Biochemist: The target is a copper-binding protein from Pseudomonadaceae: MSGMNMGDTTKEPAQVQAQTATASGTVKAVDPAKGTVTISHGAVPSLKWPAMTMAFAASQEQLESVEVGEKVTFEFKAEGMNASILNITKAE

The starting nanobody, numbered sequentially along its chain, is: QLQLQESGPGLVKPSETLSLTCTVSGGPVTVEDAVNGWIRQPPGKGLEWIGHIFSSGSTYYEPSLENRVTISVDTSKNQFSLKLSSVTAADTAVYYCARKDFMYNKEHRGQGTLVTVSS

A model of the two together, with the target as the first chain:
Amino acid sequence: MSGMNMGDTTKEPAQVQAQTATASGTVKAVDPAKGTVTISHGAVPSLKWPAMTMAFAASQEQLESVEVGEKVTFEFKAEGMNASILNITKAE
Amino acid sequence: QLQLQESGPGLVKPSETLSLTCTVSGGPVTVEDAVNGWIRQPPGKGLEWIGHIFSSGSTYYEPSLENRVTISVDTSKNQFSLKLSSVTAADTAVYYCARKDFMYNKEHRGQGTLVTVSS
Repeated sequence: MSGMNMGDTTKEPAQVQAQTATASGTVKAVDPAKGTVTISHGAVPSLKWPAMTMAFAASQEQLESVEVGEKVTFEFKAEGMNASILNITKAE
Repeated sequence: QLQLQESGPGLVKPSETLSLTCTVSGGPVTVEDAVNGWIRQPPGKGLEWIGHIFSSGSTYYEPSLENRVTISVDTSKNQFSLKLSSVTAADTAVYYCARKDFMYNKEHRGQGTLVTVSS
């Protein structure tokens, strides 16, 4: 590894954007071992996300609350290329 | 097997533009339900997300960098790129190109390339 340790005591972490957004979609898969729920969701304009099918990190409690095929509305946190469920509810 | 490899200059002068290219092999550079993007690790710090580009061509950048960052794709060369303008010593980091396959929650990341901004 190249040594790049200069100035680390004076250097502040760069800001990492975390944004929250709400979306709706259909649950396509639940993977308790990976801790993810896969949702086919509509576009999220505030994040410039198109409609797509995406895996979101979720707590075990959240994973147990939904089933494949259900329509859901959910709030999530986006941190770079990663996203996690803040809350998720059945839409019908 | 999908592989990503960074290329570009390792030394950039302050106020100039940092320019890196990621060459994708083992698969197409553009794929539905995936993004290509850039991450960096400044010395002694954690990884920082810079931004990414969707297959649609839409881009999403870290807001503090947004006015200085451009990510683009060249499908004819199976490459995507980063341009970061007006660099300072704070932009010294190891830069990684990355692909996130959202269907499988899988990240592919290049080996990383050190870029030093000398002041």

Structural biologist: All the structures and shifts in binding here are predictions, not measurements.

Biochemist: In the binder, S56 of CDR2 has no stable contact, and M103 of CDR3 rests on target T53. Would you agree that S56->T/M103->E binds better?

Structural biologist: Yes, it is predicted to, and it becomes the template. T56 meets target P50, E103 stays against target T53, and binder Y60 and N105 gain packing on target Q19 and A55, respectively. Threonine's extra methyl may suit the proline ring, but neither change can be credited alone.

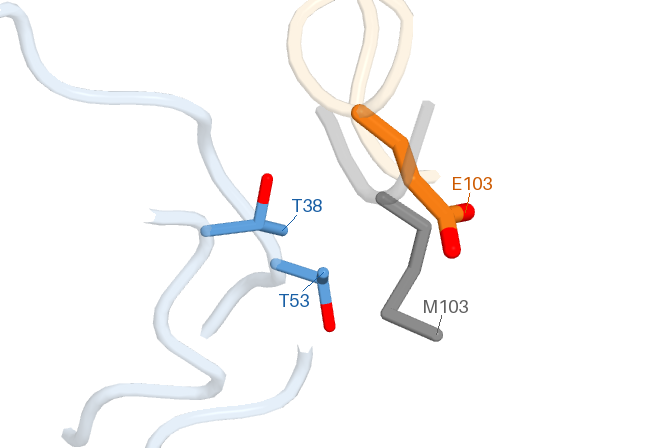
M103->E near target T38 and T53, with the old side chain gray, the new one orange and target residues blue. Throughout, dashed lines are the polar contacts of just the one model drawn; the discussion ignores those that don't recur across predictions.

Biochemist: Binder F54, in CDR2, lies against target W49, P50 and M52. How does F54->H affect affinity?

Structural biologist: Predicted affinity falls sharply. No reliable pose emerges, but this greasy patch probably suits phenylalanine better than a smaller, polar ring.

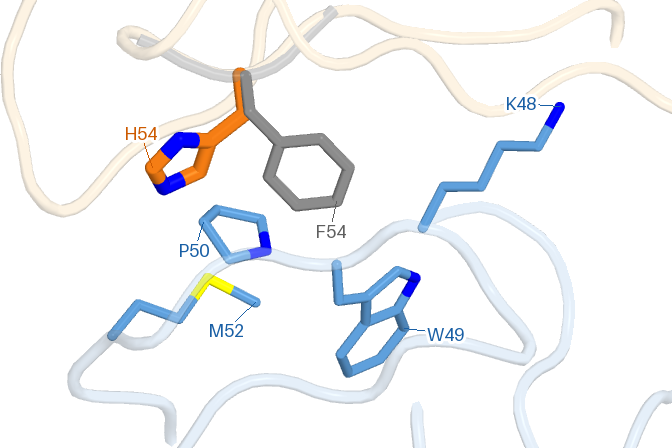
F54->H laid onto the template's pose, beside target W49, P50 and M52.

Biochemist: Binder H52, also in CDR2, touches target M81. Is binding preserved, improved or reduced after H52->N?

Structural biologist: Reduced, in the model. N52 hydrogen-bonds to the backbone of target G80, but the pose shifts and binder D33 loses target T53. The histidine ring may help seat the binder.

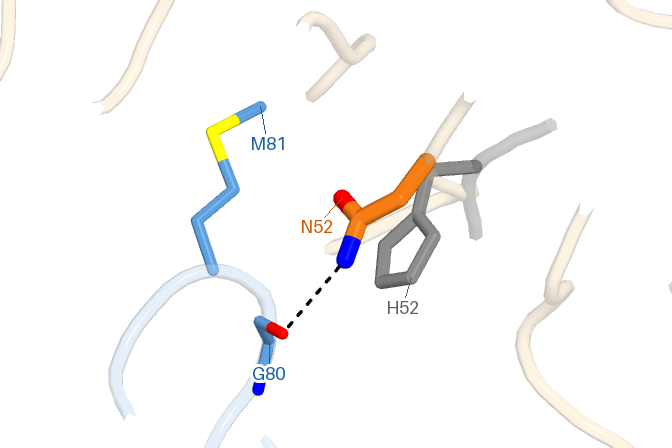
H52->N beside target G80 and M81.

Biochemist: Binder T56 contacts target P50, and E103 contacts target T53. Is binding preserved with T56->Y/E103->V?

Structural biologist: No, it is predicted to be far weaker, with no trustworthy pose. Tyrosine may be too bulky, or valine a poor substitute for glutamate; the effects can't be separated.

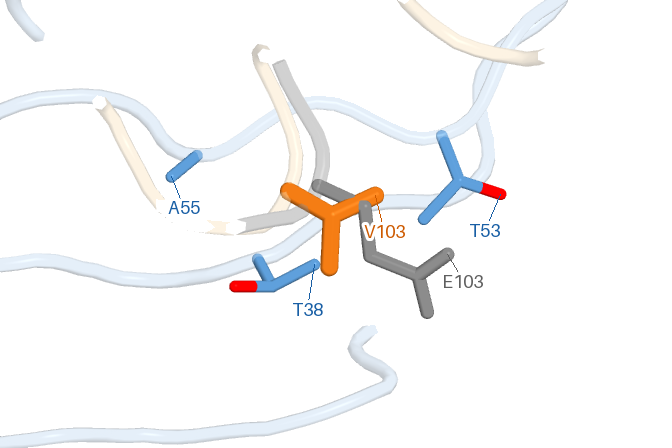
E103->V near target T38, T53 and A55.

Biochemist: Binder F54 covers the patch around target P50, while T59 grazes target K48. Suppose I claim F54->Y/T59->V beats the template?

Structural biologist: I disagree; computed binding is much worse, and the pose is uncertain. As with histidine, added polarity at 54 may be unwelcome, though V59 could contribute.

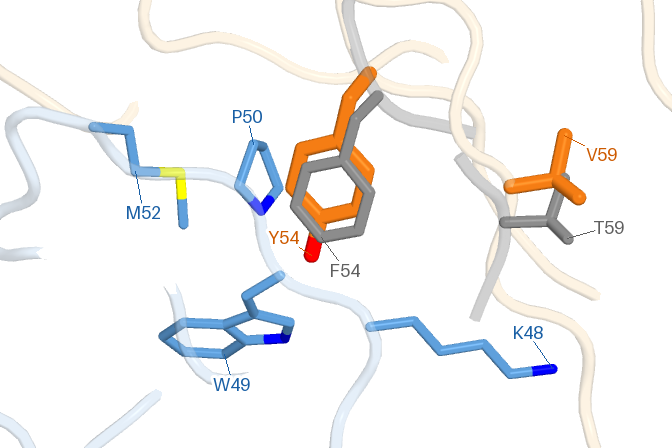
F54->Y/T59->V beside target K48, W49, P50 and M52.

Biochemist: Binder D33, in CDR1, touches target T53 and hydrogen-bonds to its backbone. What does D33->Y do to affinity?

Structural biologist: It is expected to lower it. Y33 still touches target T53 but loses the bond, and binder S58, Y60 and F102 each lose a contact. A large ring probably can't replace a short hydrogen-bond acceptor.

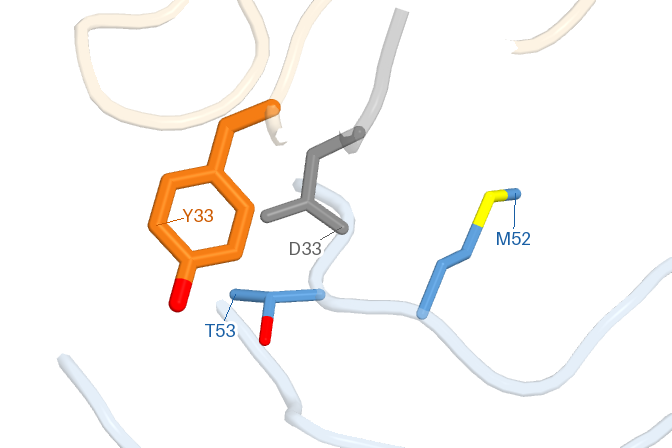
D33->Y beside target M52 and T53.

Biochemist: At that same contact with target T53, does D33->Q preserve, improve or reduce binding?

Structural biologist: It reduces predicted binding. Q33 keeps the packing without the hydrogen bond, and the binder shifts. Glutamine may be one carbon too long.

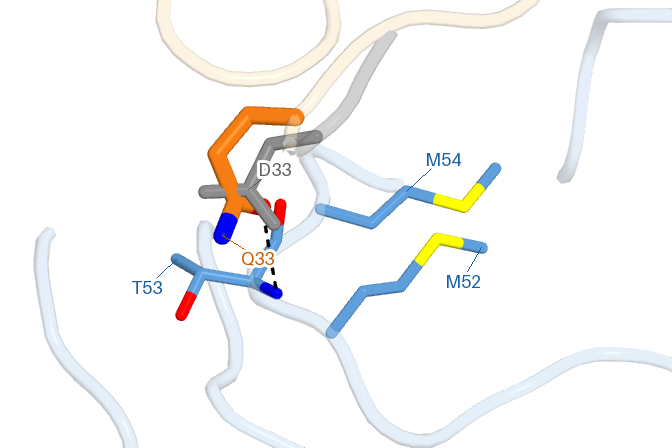
D33->Q beside target M52, T53 and M54.

Biochemist: Binder H52 leans on target M81, and E103 on target T53. Does binding hold up with H52->N/E103->D?

Structural biologist: No, modelled binding drops. N52 touches target M81 and bonds to the target's G80 backbone, while D103 only brushes target K34. The pose moves and binder D33 loses its hold, as with H52->N alone, so that change may be enough to explain it.

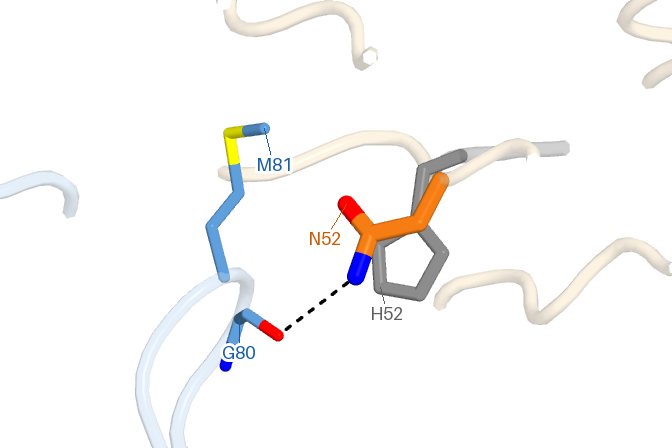
H52->N in the double mutant, near target G80 and M81.

Biochemist: Binder V35, in CDR1, presses against target M81. V35->A makes a better binder: agree or disagree?

Structural biologist: Agree; the predicted gain is large, and this becomes the template. A35 has no lasting target contact, but binder E103 gains a backbone-to-backbone hydrogen bond with target T53. Trimming valine may give target M81 room and let the surfaces settle together.

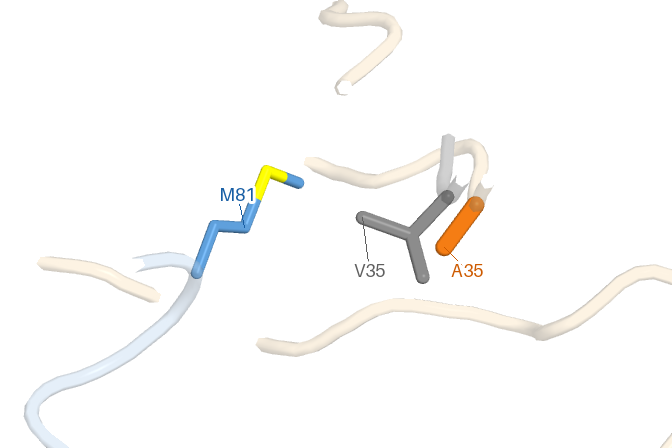
V35->A beside target M81.

Biochemist: Binder D33 bonds to target T53, and T59 skims target K48. How does D33->T/T59->W alter affinity?

Structural biologist: Computed affinity drops steeply. W59 lies against target K48, but T33 and binder E103 both lose target T53. Those losses probably outweigh the added packing.

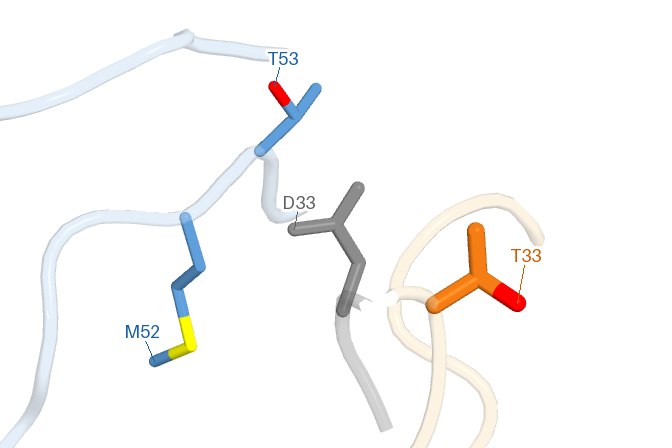
D33->T near target M52 and T53.

Biochemist: D33->K/N36->S replaces that aspartate and a CDR1 residue with no regular contact. Is binding preserved, improved or reduced?

Structural biologist: Greatly reduced, by prediction. Neither new residue holds the target, and binder E103 loses its backbone bond. Lysine's side chain can't accept a hydrogen bond, which may matter, although S36 isn't tested alone.

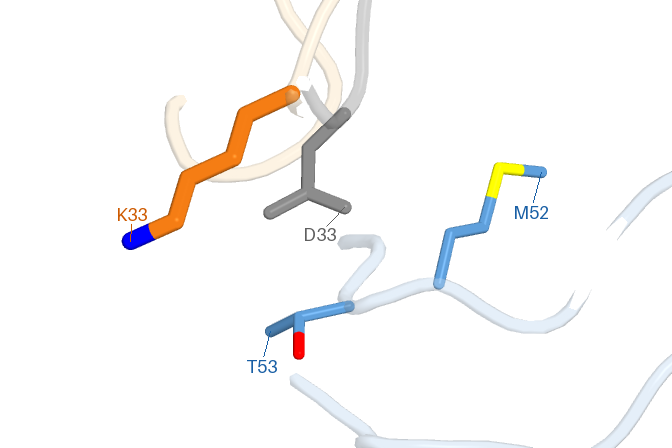
D33->K near target M52 and T53.

Biochemist: Binder K100, in CDR3, lies along target M81, hydrogen-bonding to its backbone and to target N82. Does K100->R preserve binding?

Structural biologist: No, expected binding is weaker. R100 keeps the other contacts but loses the backbone bond. The charge is unchanged, so the shape of lysine's compact tip probably matters.

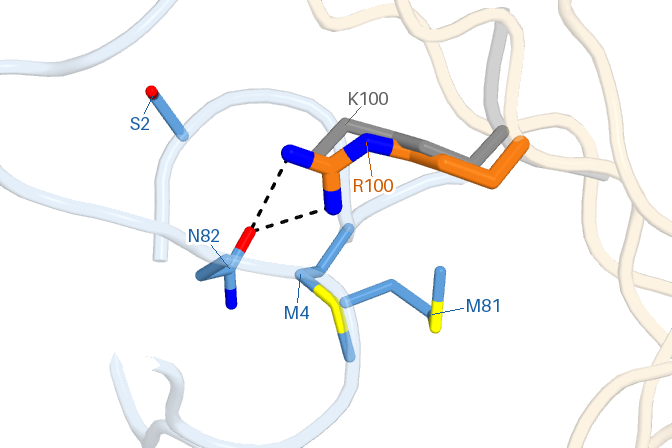
K100->R among target S2, M4, M81 and N82.

Biochemist: Binder V31, in CDR1, has no stable contact, while D33 bonds to target T53. Is it fair to say V31->A/D33->N binds better?

Structural biologist: No, the prediction is about equal, so the template stays. A31 remains out of contact, and N33 keeps both the bond and the packing. Position 33 seems to need aspartate's shape and an acceptor more than its charge.

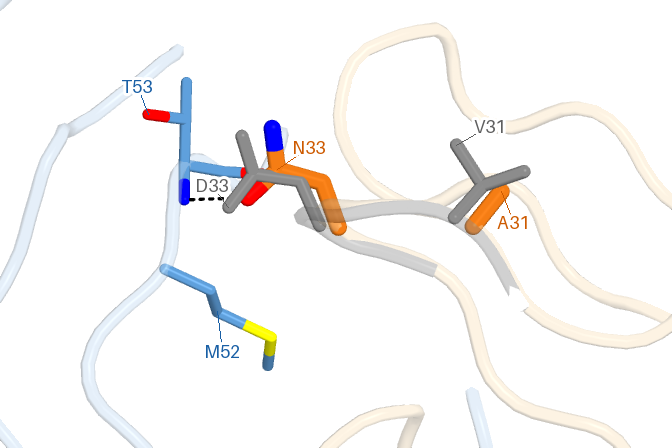
V31->A/D33->N with target M52 and T53.

Biochemist: Binder S55, in CDR2, has no consistent partner on the target. How does S55->Y affect affinity?

Structural biologist: It raises predicted affinity, and the mutant becomes the template. Y55 hydrogen-bonds to the backbone of target A51, probably spanning a gap that serine can't.

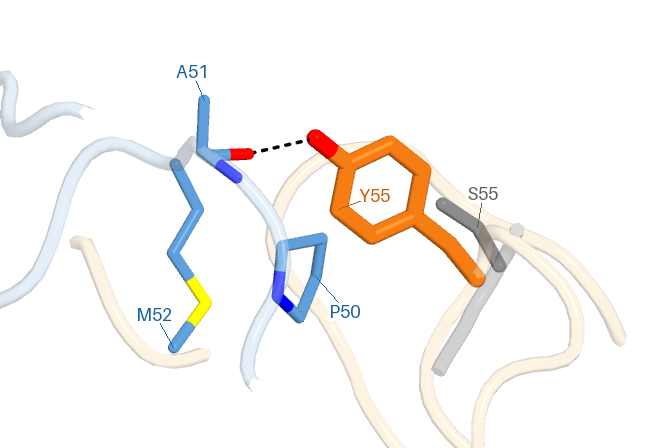
S55->Y beside target P50, A51 and M52.

Biochemist: Binder E103 rests on target T53, and their backbones pair. Does E103->T leave binding the same, better or worse?

Structural biologist: Far worse, in the model. T103 keeps the pairing and adds a hydrogen bond to the same backbone. Binder W49, F54 and Y60 now touch target M81, but binder K100 loses its bond there. These contacts don't readily explain so large a drop.

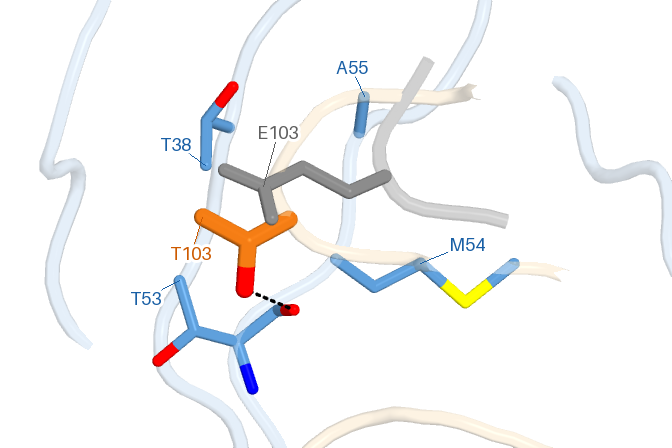
E103->T near target T38, T53, M54 and A55.

Biochemist: Binder F102, in CDR3, nestles among target M52, M54 and M81 and pairs backbones with target A55. Is binding maintained with F102->W?

Structural biologist: No, it is predicted to weaken. W102 keeps those contacts and binder A98 reaches target M81, but binder S58 loses its bond to the backbone of target K48. The larger ring may nudge CDR2 out of place.

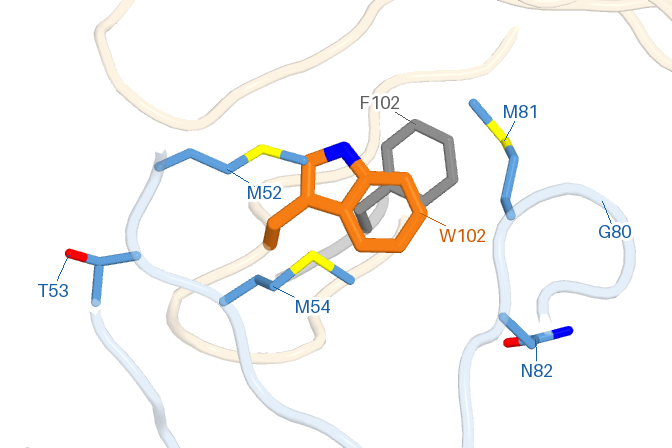
F102->W among target M52, M54 and M81.

Biochemist: Binder Y60, in CDR2, bonds to target Q19 and touches target L47 and W49; binder E103 pairs with target T53. Would you agree that Y60->I/E103->T improves on the template?

Structural biologist: No, computed binding is worse. The pose shifts, I60 touches target K48 instead, and binder E66 forms a salt bridge with that lysine while S58 loses its bond there. T103 keeps the backbone pairing. Since E103->T is harmful alone, I can't blame I60.

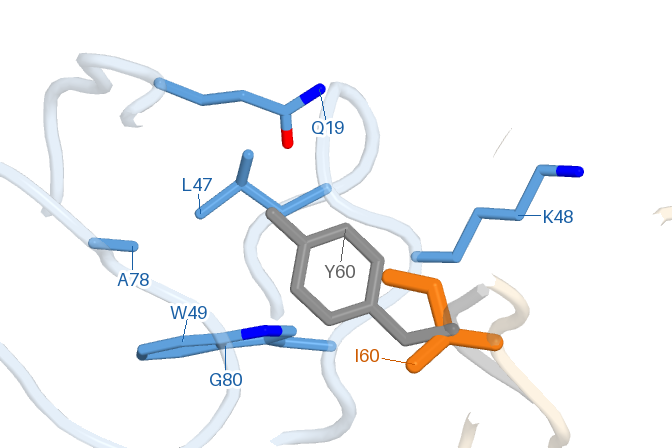
Y60->I near target Q19, L47, K48 and W49.

Biochemist: Binder T30 and A34, in CDR1, make no persistent target contact. What happens to affinity with T30->L/A34->T?

Structural biologist: It is predicted to fall. Neither new residue engages the target, so contacts offer no explanation; the loop's shape might be affected.

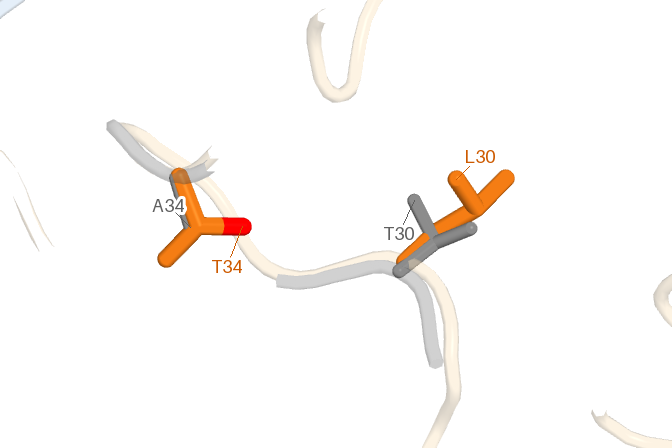
T30->L/A34->T, with no target residue close enough to draw.

Biochemist: Binder E103 has its packing and backbone bond with target T53. Is binding preserved, improved or reduced after E103->N?

Structural biologist: Sharply reduced, by prediction. N103 touches target T53 without the backbone bond, though binder F54 and Y60 reach target M81 and binder E66 pairs with target K48. Threonine keeps that bond and also fares badly, so glutamate's length or charge probably matters.

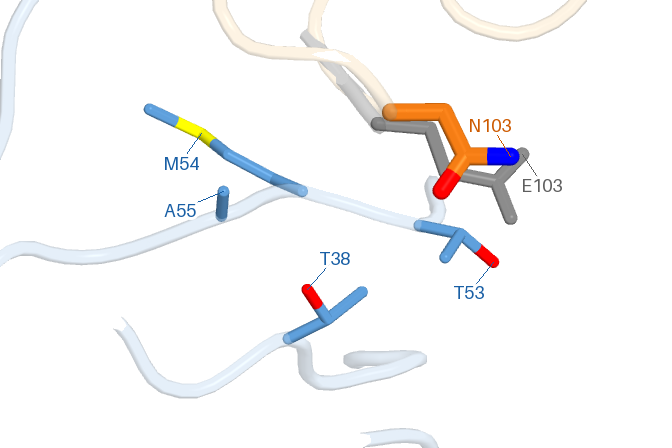
E103->N near target T38, T53, M54 and A55.

Biochemist: Which design comes out best overall?

Structural biologist: The one carrying V35->A/S55->Y/S56->T/M103->E, predicted to bind far better than the start, with a confidently modelled interface: QLQLQESGPGLVKPSETLSLTCTVSGGPVTVEDAANGWIRQPPGKGLEWIGHIFYTGSTYYEPSLENRVTISVDTSKNQFSLKLSSVTAADTAVYYCARKDFEYNKEHRGQGTLVTVSS

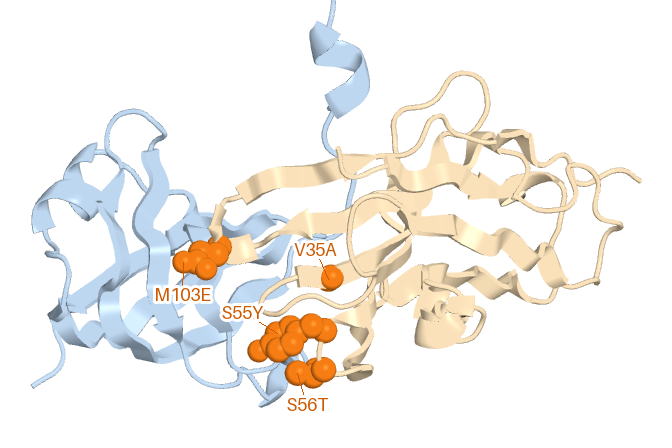
The final complex, with the target pale blue, the binder pale orange and side chains that differ from the start as orange spheres.

Biochemist: So what does this target want from a binder?

Structural biologist: The predictions favor hydrophobic packing surrounded by hydrogen bonds to the target's backbone. Binder F54 covers target W49, P50 and M52, and binder F102 sits among the three methionines. Around target M81, they favor histidine at binder position 52, lysine at 100 and a small alanine at 35.

Along the target strand at T53, they favor a short acceptor at binder position 33, aspartate or asparagine, and glutamate at 103. On the adjoining target loop, binder Y55 and S58 bond to the backbone and T56 adds packing. Binder Y60 holds target Q19, and the framework meets the target between T10 and Q17, though no mutant isolates those contributions.

They disfavor a polar ring at binder position 54, larger residues at 100 or 102, long side chains at 33, asparagine at 52, and threonine or asparagine at 103. Extra contacts alone are a poor guide: several weaker mutants gain some, while the largest predicted improvement comes from shortening a side chain.